# Substitutions in an antibody Fv against a bacterial prolyl isomerase

The starting design was an antibody Fv modelled against peptidyl-prolyl cis-trans isomerase C from Pseudomonas alcaligenes. All structures and binding effects described here were computed, not observed.

Target sequence: MPKAMARHILVKTEAEAAALKKRIAAGEAFDVLAKKYSTCPSGKKGGDLGEVRPGQMVRAVDQVIFKKPLREVHGPVKTQFGYHLIQVFYRE

Starting design: VH: EVQLVESGGGLVQPGRSLTLSCGASGFTFSDYEMHWVRQAPGKGLEWVSGIDGSGDDTGYADSVKGRFIISRDNAKNSLYLHMRSLTAEDTALYYCAKEEMDLFTMTIYFAYWGQGTLVTVSS VL: QSVLTQPPSVSAAPGQKVAISCSGSTSNIGGYSVSWYQQFPGTAPKLLLYDNNKRPSGIPDRFSGSKSGTSATLGITGLQTGDEAVYFCSTYDDSLNGYLFGGGTKLTVL

Backbone model:
């Protein structure tokens, strides 16, 4: 059974997500920004999604987690909740 | 108020084609994944197909793969199921279902369902 | 062949309790959360439980759920005649890359 380990930051607007992505690229800590700005409950844990299986999450997020390059920050990704920045550490 | 209204069902001969529609209202249609689920008369539920909010990513049950095509028109708030090469096993009430995800549990479920449109495949 | 197996029917008197089982495999219930749906005659299914045991708004706490290994259970206490319906379990199956529903269990309240 395939699985992955990932984290994310969820914000309301594309502009907010893009700005945070630039700050991460400039060296600010992803987990700190997730705790401060993420509107998802996982933000309290630095955006940690823990172990994710294929089909567990909505397709837009699932496709990033299982098909996009590891360690790179992906996004903004739009869902019913707003815009996500997603980073995948491990994939089987 | 979320409303899902299916249409386009009817009696068709085996081997023919049919297109079902589902009109959606009460929510931002393009934000949500949508699904078709069917129920043969007197039987249980069978997932048929799903499509993401943008329409770019789709999935199909093995029983319909290659014969059915799901699509959506976000400007018209409409979901479609294009059914080809119909057989008697496709006879069912076809439901349109709206998927939701709960952020706390990170789980997916079919939150809202239409009342269905009946497809009968018979000679 | 991935299937979710439910008993075809269960029954009990008003005020009693029932448990409805749903048996699957490691490719579905063993790895994914279970949802339950209620269907009254002539109506569409309605979400009853998600994430194994969570109730959406409006579902009374008489409805409960659990999951262990590759099996899930819907529990209903304080049975009422209005609970007569068909109950379906559902979950994702990663071998099929799609969703499964159980065959449904018809509850009769005698």
């Amino acid at each position: 059974m395939p699985k992955a380990m990932a984290r994310h930051i969820l914000v309301k607007t594309e502009a907010e997500a893009a700005a945070l992505k630039k700050r991460i690229a400039a060296g600010e800590a992803f987990d700190v920004l997730a705790k401060k700005y993420s509107t998802c409950p996982s933000g309290k844990k630095g955006g940690d999604l823990g172990e994710v299986r294929p089909g567990q999450m909505v397709r837009a997020v699932d496709q990033v987690i299982f098909k996009k390059p590891l360690r790179e920050v992906h996004g903004p990704v739009k869902t019913q909740f707003g815009y996500h920045l997603i980073q995948v550490f491990y994939r089987e | 108020e979320v409303q899902l209204v299916e249409s386009g069902g009817g009696l068709v001969q085996p081997g023919r084609s049919l297109t079902l529609s589902c009109g959606a209202s009460g929510f931002t249609f393009s934000d949500y994944e949508m699904h078709w689920v069917r129920q043969a008369p007197g039987k249980g539920l069978e997932w048929v197909s799903g499509i993401d909010g943008s329409g770019d990513d789709t999935g199909y049950a093995d029983s319909v793969k290659g014969r059915f095509i799901i699509s959506r028109d976000n400007a018209k708030n409409s979901l479609y199921l294009h059914m080809r090469s119909l057989t008697a096993e496709d006879t069912a009430l076809y439901y349109c279902a709206k998927e939701e995800m709960d952020l706390f549990t990170m789980t997916i479920y079919f939150a809202y369902w239409g009342q269905g449109t009946l497809v009968t495949v018979s000679s | 062949q991935s299937v979710l197996t439910q008993p075809p029917s269960v029954s009990a008197a008003p005020g009693q309790k029932v448990a409805i089982s749903c048996s699957g495999s490691t490719s579905n219930i063993g790895g994914y959360s279970v949802s339950w749906y209620q269907q009254f005659p002539g109506t569409a299914p309605k979400l009853l439980l998600y994430d194994n045991n969570k109730r959406p708004s409006g579902i009374p706490d008489r409805f409960s759920g659990s999951k262990s290994g590759t099996s899930a259970t819907l529990g209903i206490t304080g049975l009422q005649t209005g609970d007569e319906a068909v109950y379906f379990c559902s979950t994702y199956d990663d071998s099929l890359n799609g969703y499964l529903f159980g065959g449904g269990t018809k509850l009769t309240v005698l």

Numbering is sequential along each chain, and antibody residues are labelled VH or VL. In CDR-H3, VH Met101, Leu103, Phe104, Met106 and Ile108 covered a hydrophobic target surface formed by Leu10, Cys40, Pro41, Met57, Val58 and Phe81. VH Asp31 formed a salt bridge with target Lys78, while VH Glu33 and Asp57 paired with target Arg59, in a helix. VL Tyr32 and Tyr92 lay along the target loop from Arg53 to Gly55.

Each candidate was made from, and compared with, the baseline, meaning the best design so far.

## VH p.Ser30Asp

In CDR-H1, VH p.Ser30Asp scored about level with the baseline and was not kept. Serine had made no consistent contact, whereas aspartate formed a salt bridge with target Lys78. Such pairs may barely repay the cost of displacing water.

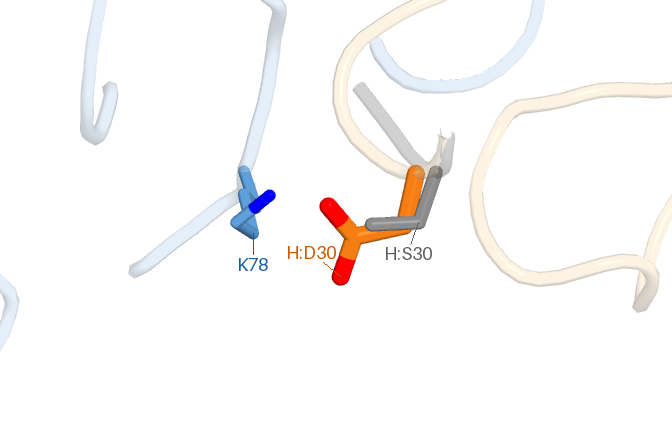
VH p.Ser30Asp beside target Lys78, with the old side chain gray, the new one orange and the target blue. Only one of the repeated predictions is pictured each time, with dashes for its possible hydrogen bonds; the text follows the consensus of the predictions, so the two can differ.

## VL p.Asp94Tyr

The CDR-L3 substitution VL p.Asp94Tyr gave a large predicted gain and entered the baseline. Aspartate had touched only target Met1; tyrosine also reached Pro2 and Pro54, and VL Tyr32 gained contact with target Met1. An aromatic ring probably suited these nonpolar neighbours better than a carboxylate.

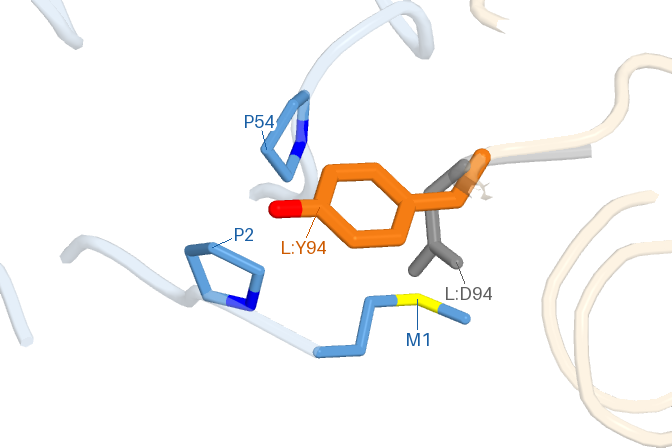
VL p.Asp94Tyr with target Met1, Pro2 and Pro54.

## VH p.Leu103Met/p.Phe104His

This CDR-H3 candidate, VH p.Leu103Met/p.Phe104His, ranked worse and was dropped. Methionine retained leucine's contacts with target Leu10, Cys40, Pro41 and Phe81, and histidine stayed against Pro41. Greater flexibility or polarity may have mattered, but the contacts explained nothing, and neither substitution was isolated.

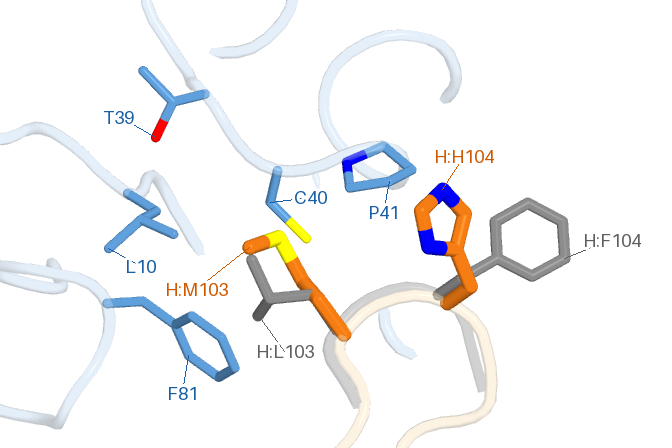
VH p.Leu103Met/p.Phe104His with target Leu10, Cys40, Pro41 and Phe81.

## VH p.Asp52Thr

With VH p.Asp52Thr in CDR-H2, the ranking hardly moved and the baseline stood. Threonine kept the contact with target Arg59 and added Ala60, while VH Asp56 and Asp57 reached target Gln63. Losses elsewhere, including the VH Glu33 salt bridge, may have offset these additions.

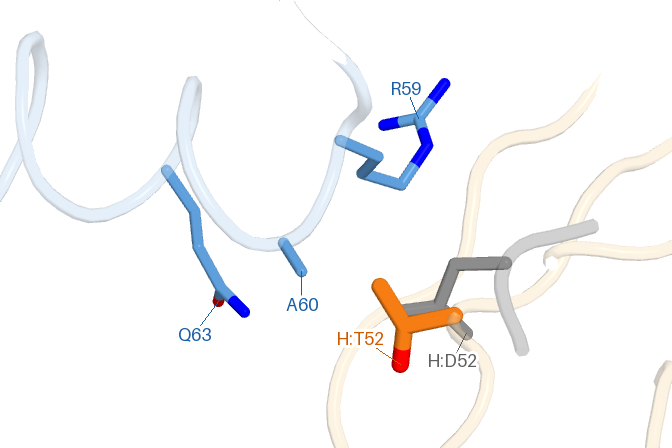
VH p.Asp52Thr with target Arg59, Ala60 and Gln63.

## VH p.Asp31Ser/VL p.Tyr32Trp

Combining CDR-H1 and CDR-L1 changes, VH p.Asp31Ser/VL p.Tyr32Trp scored far below the baseline. The aspartate had engaged target Lys78 and Gln80, and the tyrosine Met1, Arg53 and Pro54. The candidate could not be placed reliably on the target, leaving its contacts, and each substitution's share of the loss, unknown.

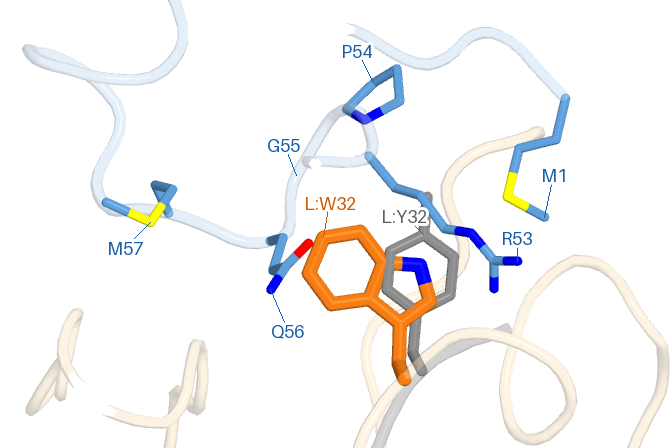
VL p.Tyr32Trp laid onto the earlier pose, with target Met1 and Arg53 through Met57.

## VH p.Leu103Ser/VL p.Tyr94Phe

A large predicted loss followed VH p.Leu103Ser/VL p.Tyr94Phe. Serine kept only target Phe81, giving up Leu10, Cys40 and Pro41, whereas phenylalanine preserved tyrosine's contacts. The small polar serine, unable to cover that hydrophobic patch, was the likelier cause, though this pair alone could not establish it.

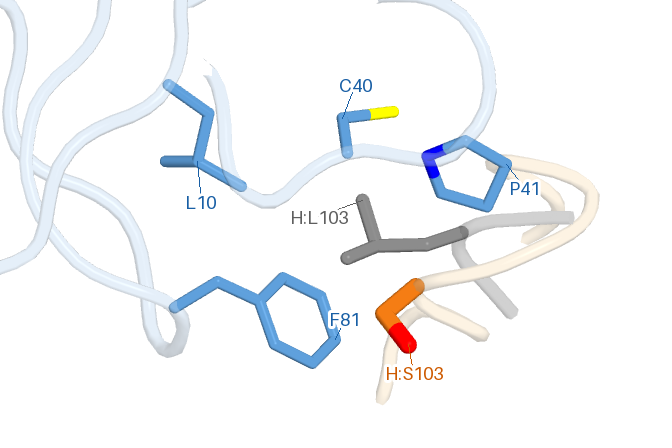
VH p.Leu103Ser with target Leu10, Cys40, Pro41 and Phe81.

## VH p.Glu100Lys

The CDR-H3 charge reversal VH p.Glu100Lys ranked far worse. Both side chains merely grazed target Gln80, but other contacts rearranged: VH Met101 left target Met57, and VH Glu33 lost its salt bridge. Positive charge may have disturbed the loop or been unwelcome near the target's basic residues.

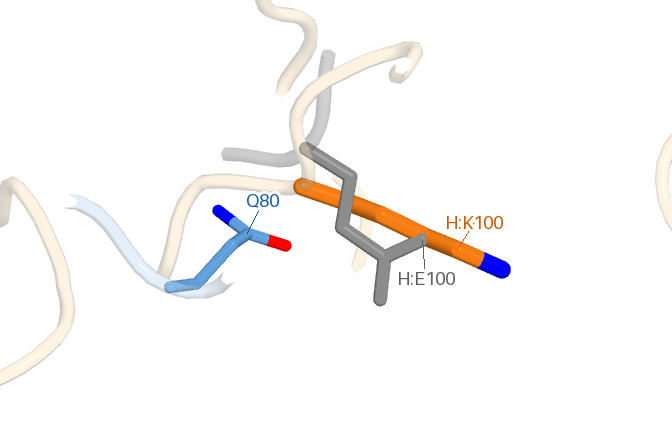
VH p.Glu100Lys with target Gln80.

## VL p.Tyr32Glu

By the model, VL p.Tyr32Glu was far less likely to bind. Tyrosine had rested against target Met1, Arg53 and Pro54 and hydrogen-bonded to the Pro54 backbone. The pose moved, leaving glutamate just brushing target Thr39 and Pro41, which suggested that tyrosine had helped orient the antibody.

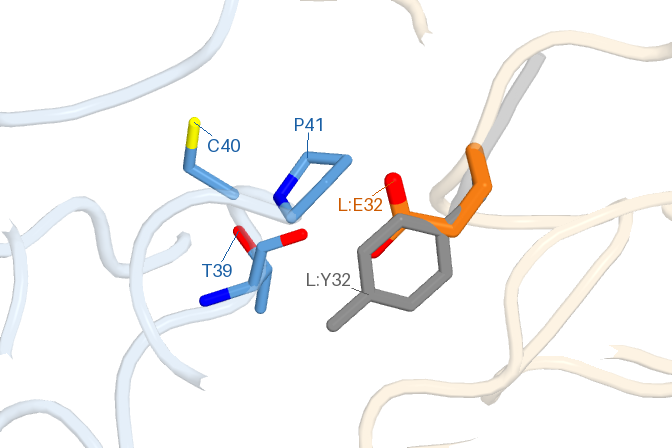
VL p.Tyr32Glu with target Thr39, Cys40 and Pro41, the old binder laid onto the new pose.

## VH p.Gly53Asn/p.Ile108Val

The pair VH p.Gly53Asn/p.Ile108Val scored above the baseline and replaced it. In CDR-H2, asparagine hydrogen-bonded to the target Lys78 backbone, where glycine had lacked a lasting contact. In CDR-H3, the shorter valine kept target Met57 and Val58 but lost Gln56. The new bond plausibly contributed, although neither substitution was tested alone.

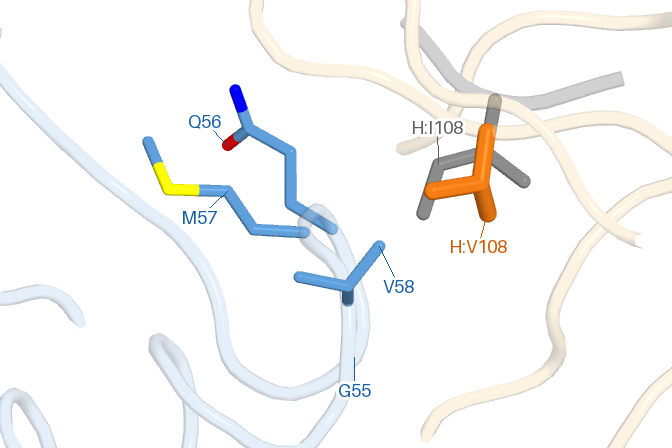
VH p.Ile108Val with target Gly55 through Val58.

## VH p.Asp102Ser

In CDR-H3, VH p.Asp102Ser was expected to hurt greatly. Neither residue consistently touched the target, yet VH Met101 lost target Met57, and VH Met106 exchanged target Leu49 for His8. Aspartate may therefore have supported the loop's shape.

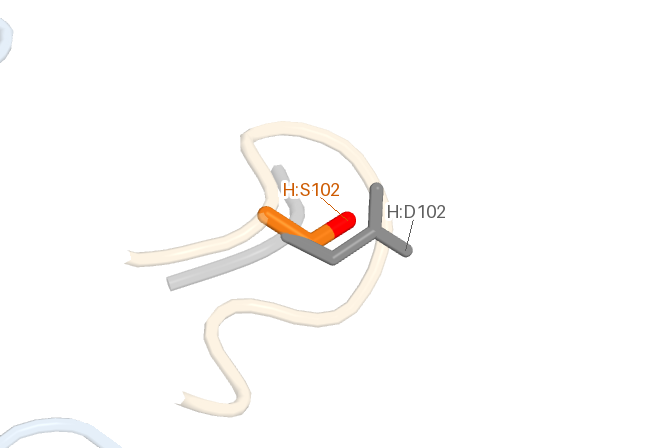
VH p.Asp102Ser, with no target residue near enough to draw.

## VL p.Tyr92Gln

The CDR-L3 candidate VL p.Tyr92Gln ranked far worse. Tyrosine had lain against target Gly55, whereas glutamine hydrogen-bonded to that residue's backbone. Glycine leaves its backbone accessible to a flat ring, and the polar bond apparently could not replace that fit.

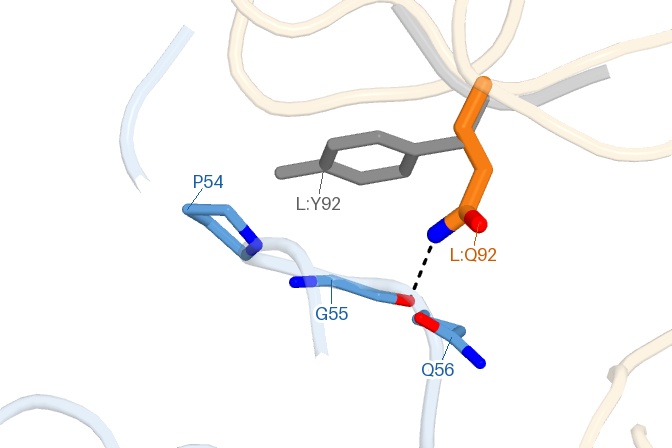
VL p.Tyr92Gln with target Pro54, Gly55 and Gln56.

## VH p.Ser30Asp

Repeated on the current baseline, VH p.Ser30Asp again made little predicted difference and was set aside. Serine by now hydrogen-bonded to target Lys78, so aspartate's salt bridge exchanged one polar interaction for another.

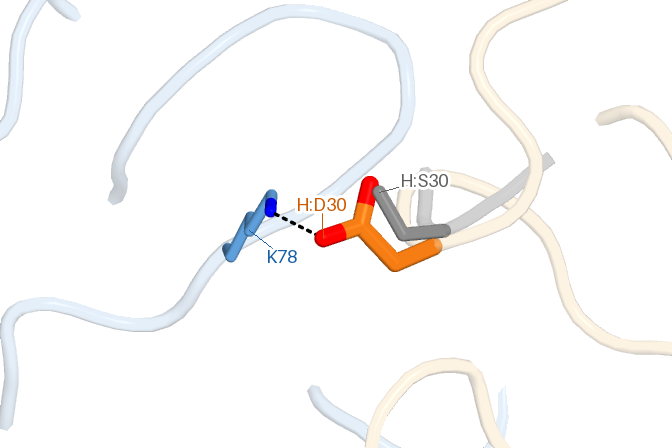
VH p.Ser30Asp with target Lys78.

## VH p.Glu33His

In CDR-H1, VH p.Glu33His produced a large predicted loss. Glutamate had lain against target Arg59, pairing with its charge and hydrogen-bonding to its backbone. No dependable arrangement emerged with histidine, whose largely neutral ring perhaps could not reproduce that geometry.

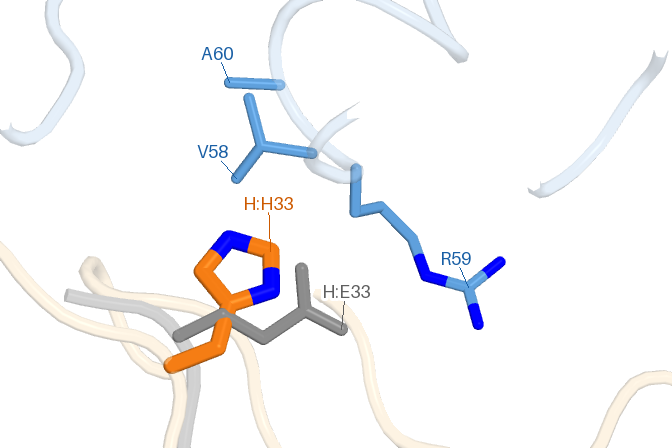
VH p.Glu33His with target Val58, Arg59 and Ala60.

## VH p.Ser30Tyr

VH p.Ser30Tyr scored below the baseline. Tyrosine leaned against target Lys78 in place of serine's hydrogen bond, and the contacts of VH Glu33 rearranged. Since aspartate had been tolerated, this position seemed to prefer a small polar partner for the lysine.

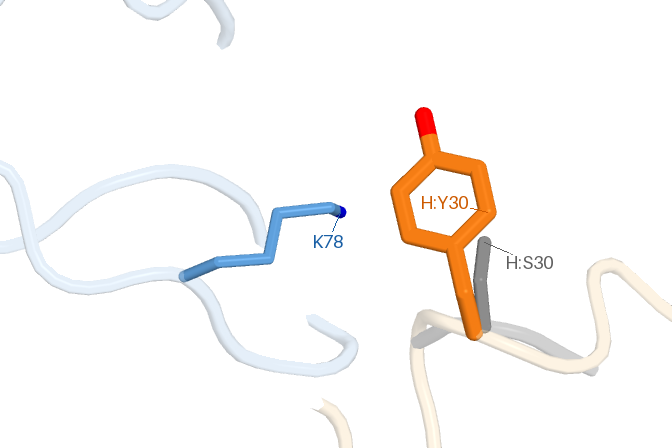
VH p.Ser30Tyr with target Lys78.

## VL p.Tyr32Val

The model judged VL p.Tyr32Val less likely to bind. Valine retained target Met1 but lost Arg53 and Pro54, including the backbone hydrogen bond. It probably lacked the reach, and new contacts from VH Val108 and VL Tyr92 did not compensate.

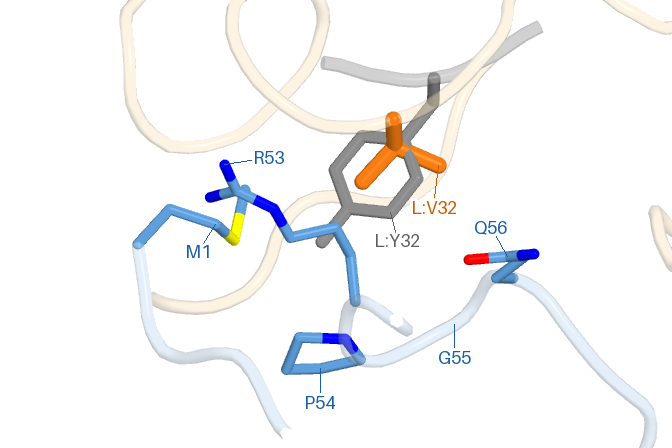
VL p.Tyr32Val with target Met1 and Arg53 through Gln56.

## VL p.Tyr94Phe

Alone, VL p.Tyr94Phe ranked about even with the baseline, so tyrosine stayed. Phenylalanine kept target Met1 and Pro2 while losing Pro54. The hydroxyl thus seemed dispensable, which further implicated VH p.Leu103Ser in the earlier paired loss.

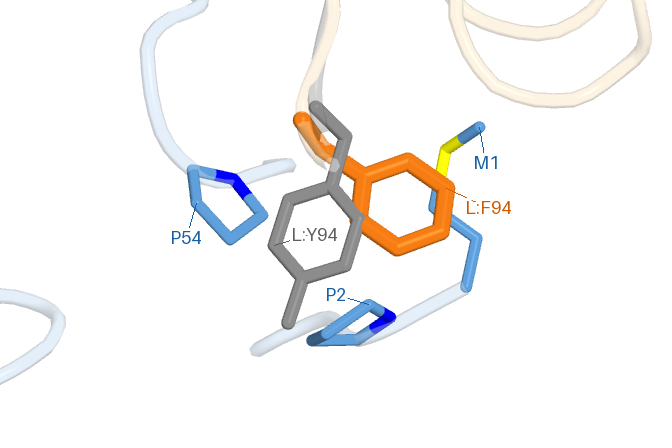
VL p.Tyr94Phe with target Met1, Pro2 and Pro54.

## VH p.Met101Glu

The CDR-H3 substitution VH p.Met101Glu scored far below the baseline. Glutamate kept target Val58, Phe81 and the main-chain bond to Gln80 but lost Met57, while VH Leu103 lost target Pro41. Placing a charge against hydrophobic residues was probably costly.

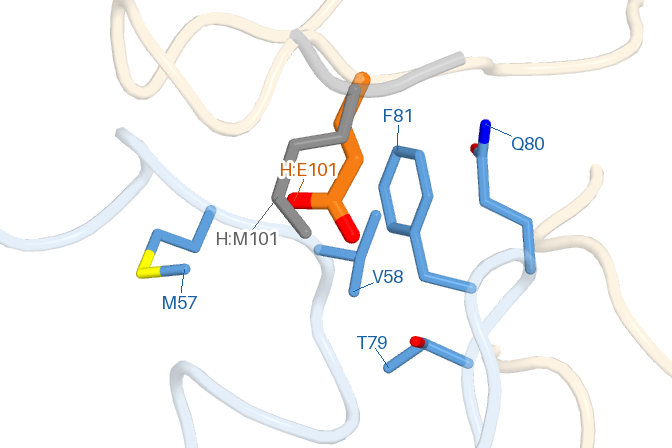
VH p.Met101Glu with target Met57, Val58, Gln80 and Phe81.

## VH p.Glu99Phe

Also in CDR-H3, VH p.Glu99Phe was expected to help and was adopted. Like glutamate, phenylalanine only skimmed target Val58 and Gln80. VH Val108 regained target Gln56 and VL Tyr92 regained target Pro54, although VH Glu33 lost its salt bridge. Direct contacts did not explain the gain, which may have reflected altered loop packing.

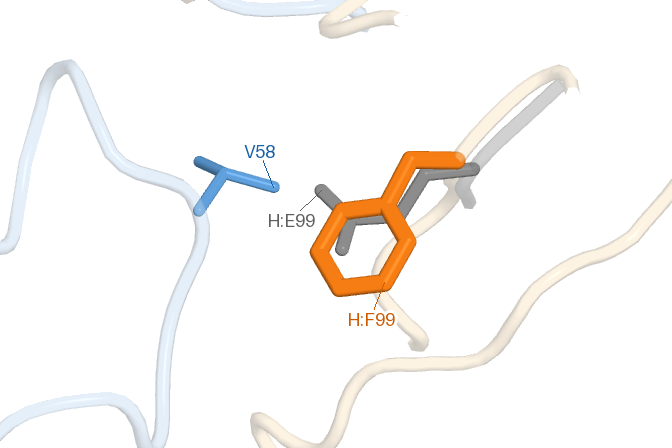
VH p.Glu99Phe with target Val58.

## The resulting design and the target's preferences

The best design carried VH p.Gly53Asn/p.Glu99Phe/p.Ile108Val and VL p.Asp94Tyr. It ranked far better than the start, with a confidently predicted interface.

Final design: VH: EVQLVESGGGLVQPGRSLTLSCGASGFTFSDYEMHWVRQAPGKGLEWVSGIDNSGDDTGYADSVKGRFIISRDNAKNSLYLHMRSLTAEDTALYYCAKFEMDLFTMTVYFAYWGQGTLVTVSS VL: QSVLTQPPSVSAAPGQKVAISCSGSTSNIGGYSVSWYQQFPGTAPKLLLYDNNKRPSGIPDRFSGSKSGTSATLGITGLQTGDEAVYFCSTYDYSLNGYLFGGGTKLTVL

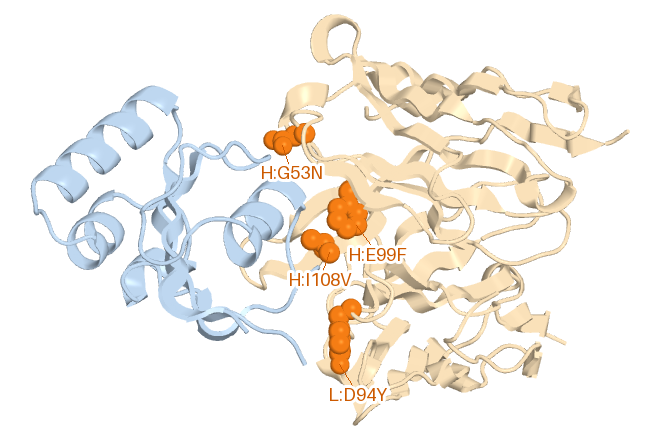
The final complex, with the target pale blue, the binder pale orange and side chains differing from the start as orange spheres.

The predictions favored a hydrophobic CDR-H3, with VH Met101 against target Met57, Val58 and Phe81, and VH Leu103 against target Leu10, Cys40, Pro41 and Phe81. Along the target's N terminus and Arg53 to Gly55 loop, they favored aromatic rings: tyrosine at VL 32 and 92, and tyrosine or phenylalanine at VL 94.

Polar partners completed the modelled interface, with VH Asp31 and Asn53 at target Lys78 and VH Glu33 and Asp57 at target Arg59. Glutamate was much preferred to histidine at VH 33, even though its salt bridge was expendable, and an extra salt bridge from VH 30 brought no clear benefit.

The predictions argued against charged or small polar residues on the hydrophobic patch, removing the VL rings, and bulk at VH 30. They also favored phenylalanine at VH 99 and keeping the acidic VH Glu100 and Asp102, positions that mattered despite scarcely meeting the target.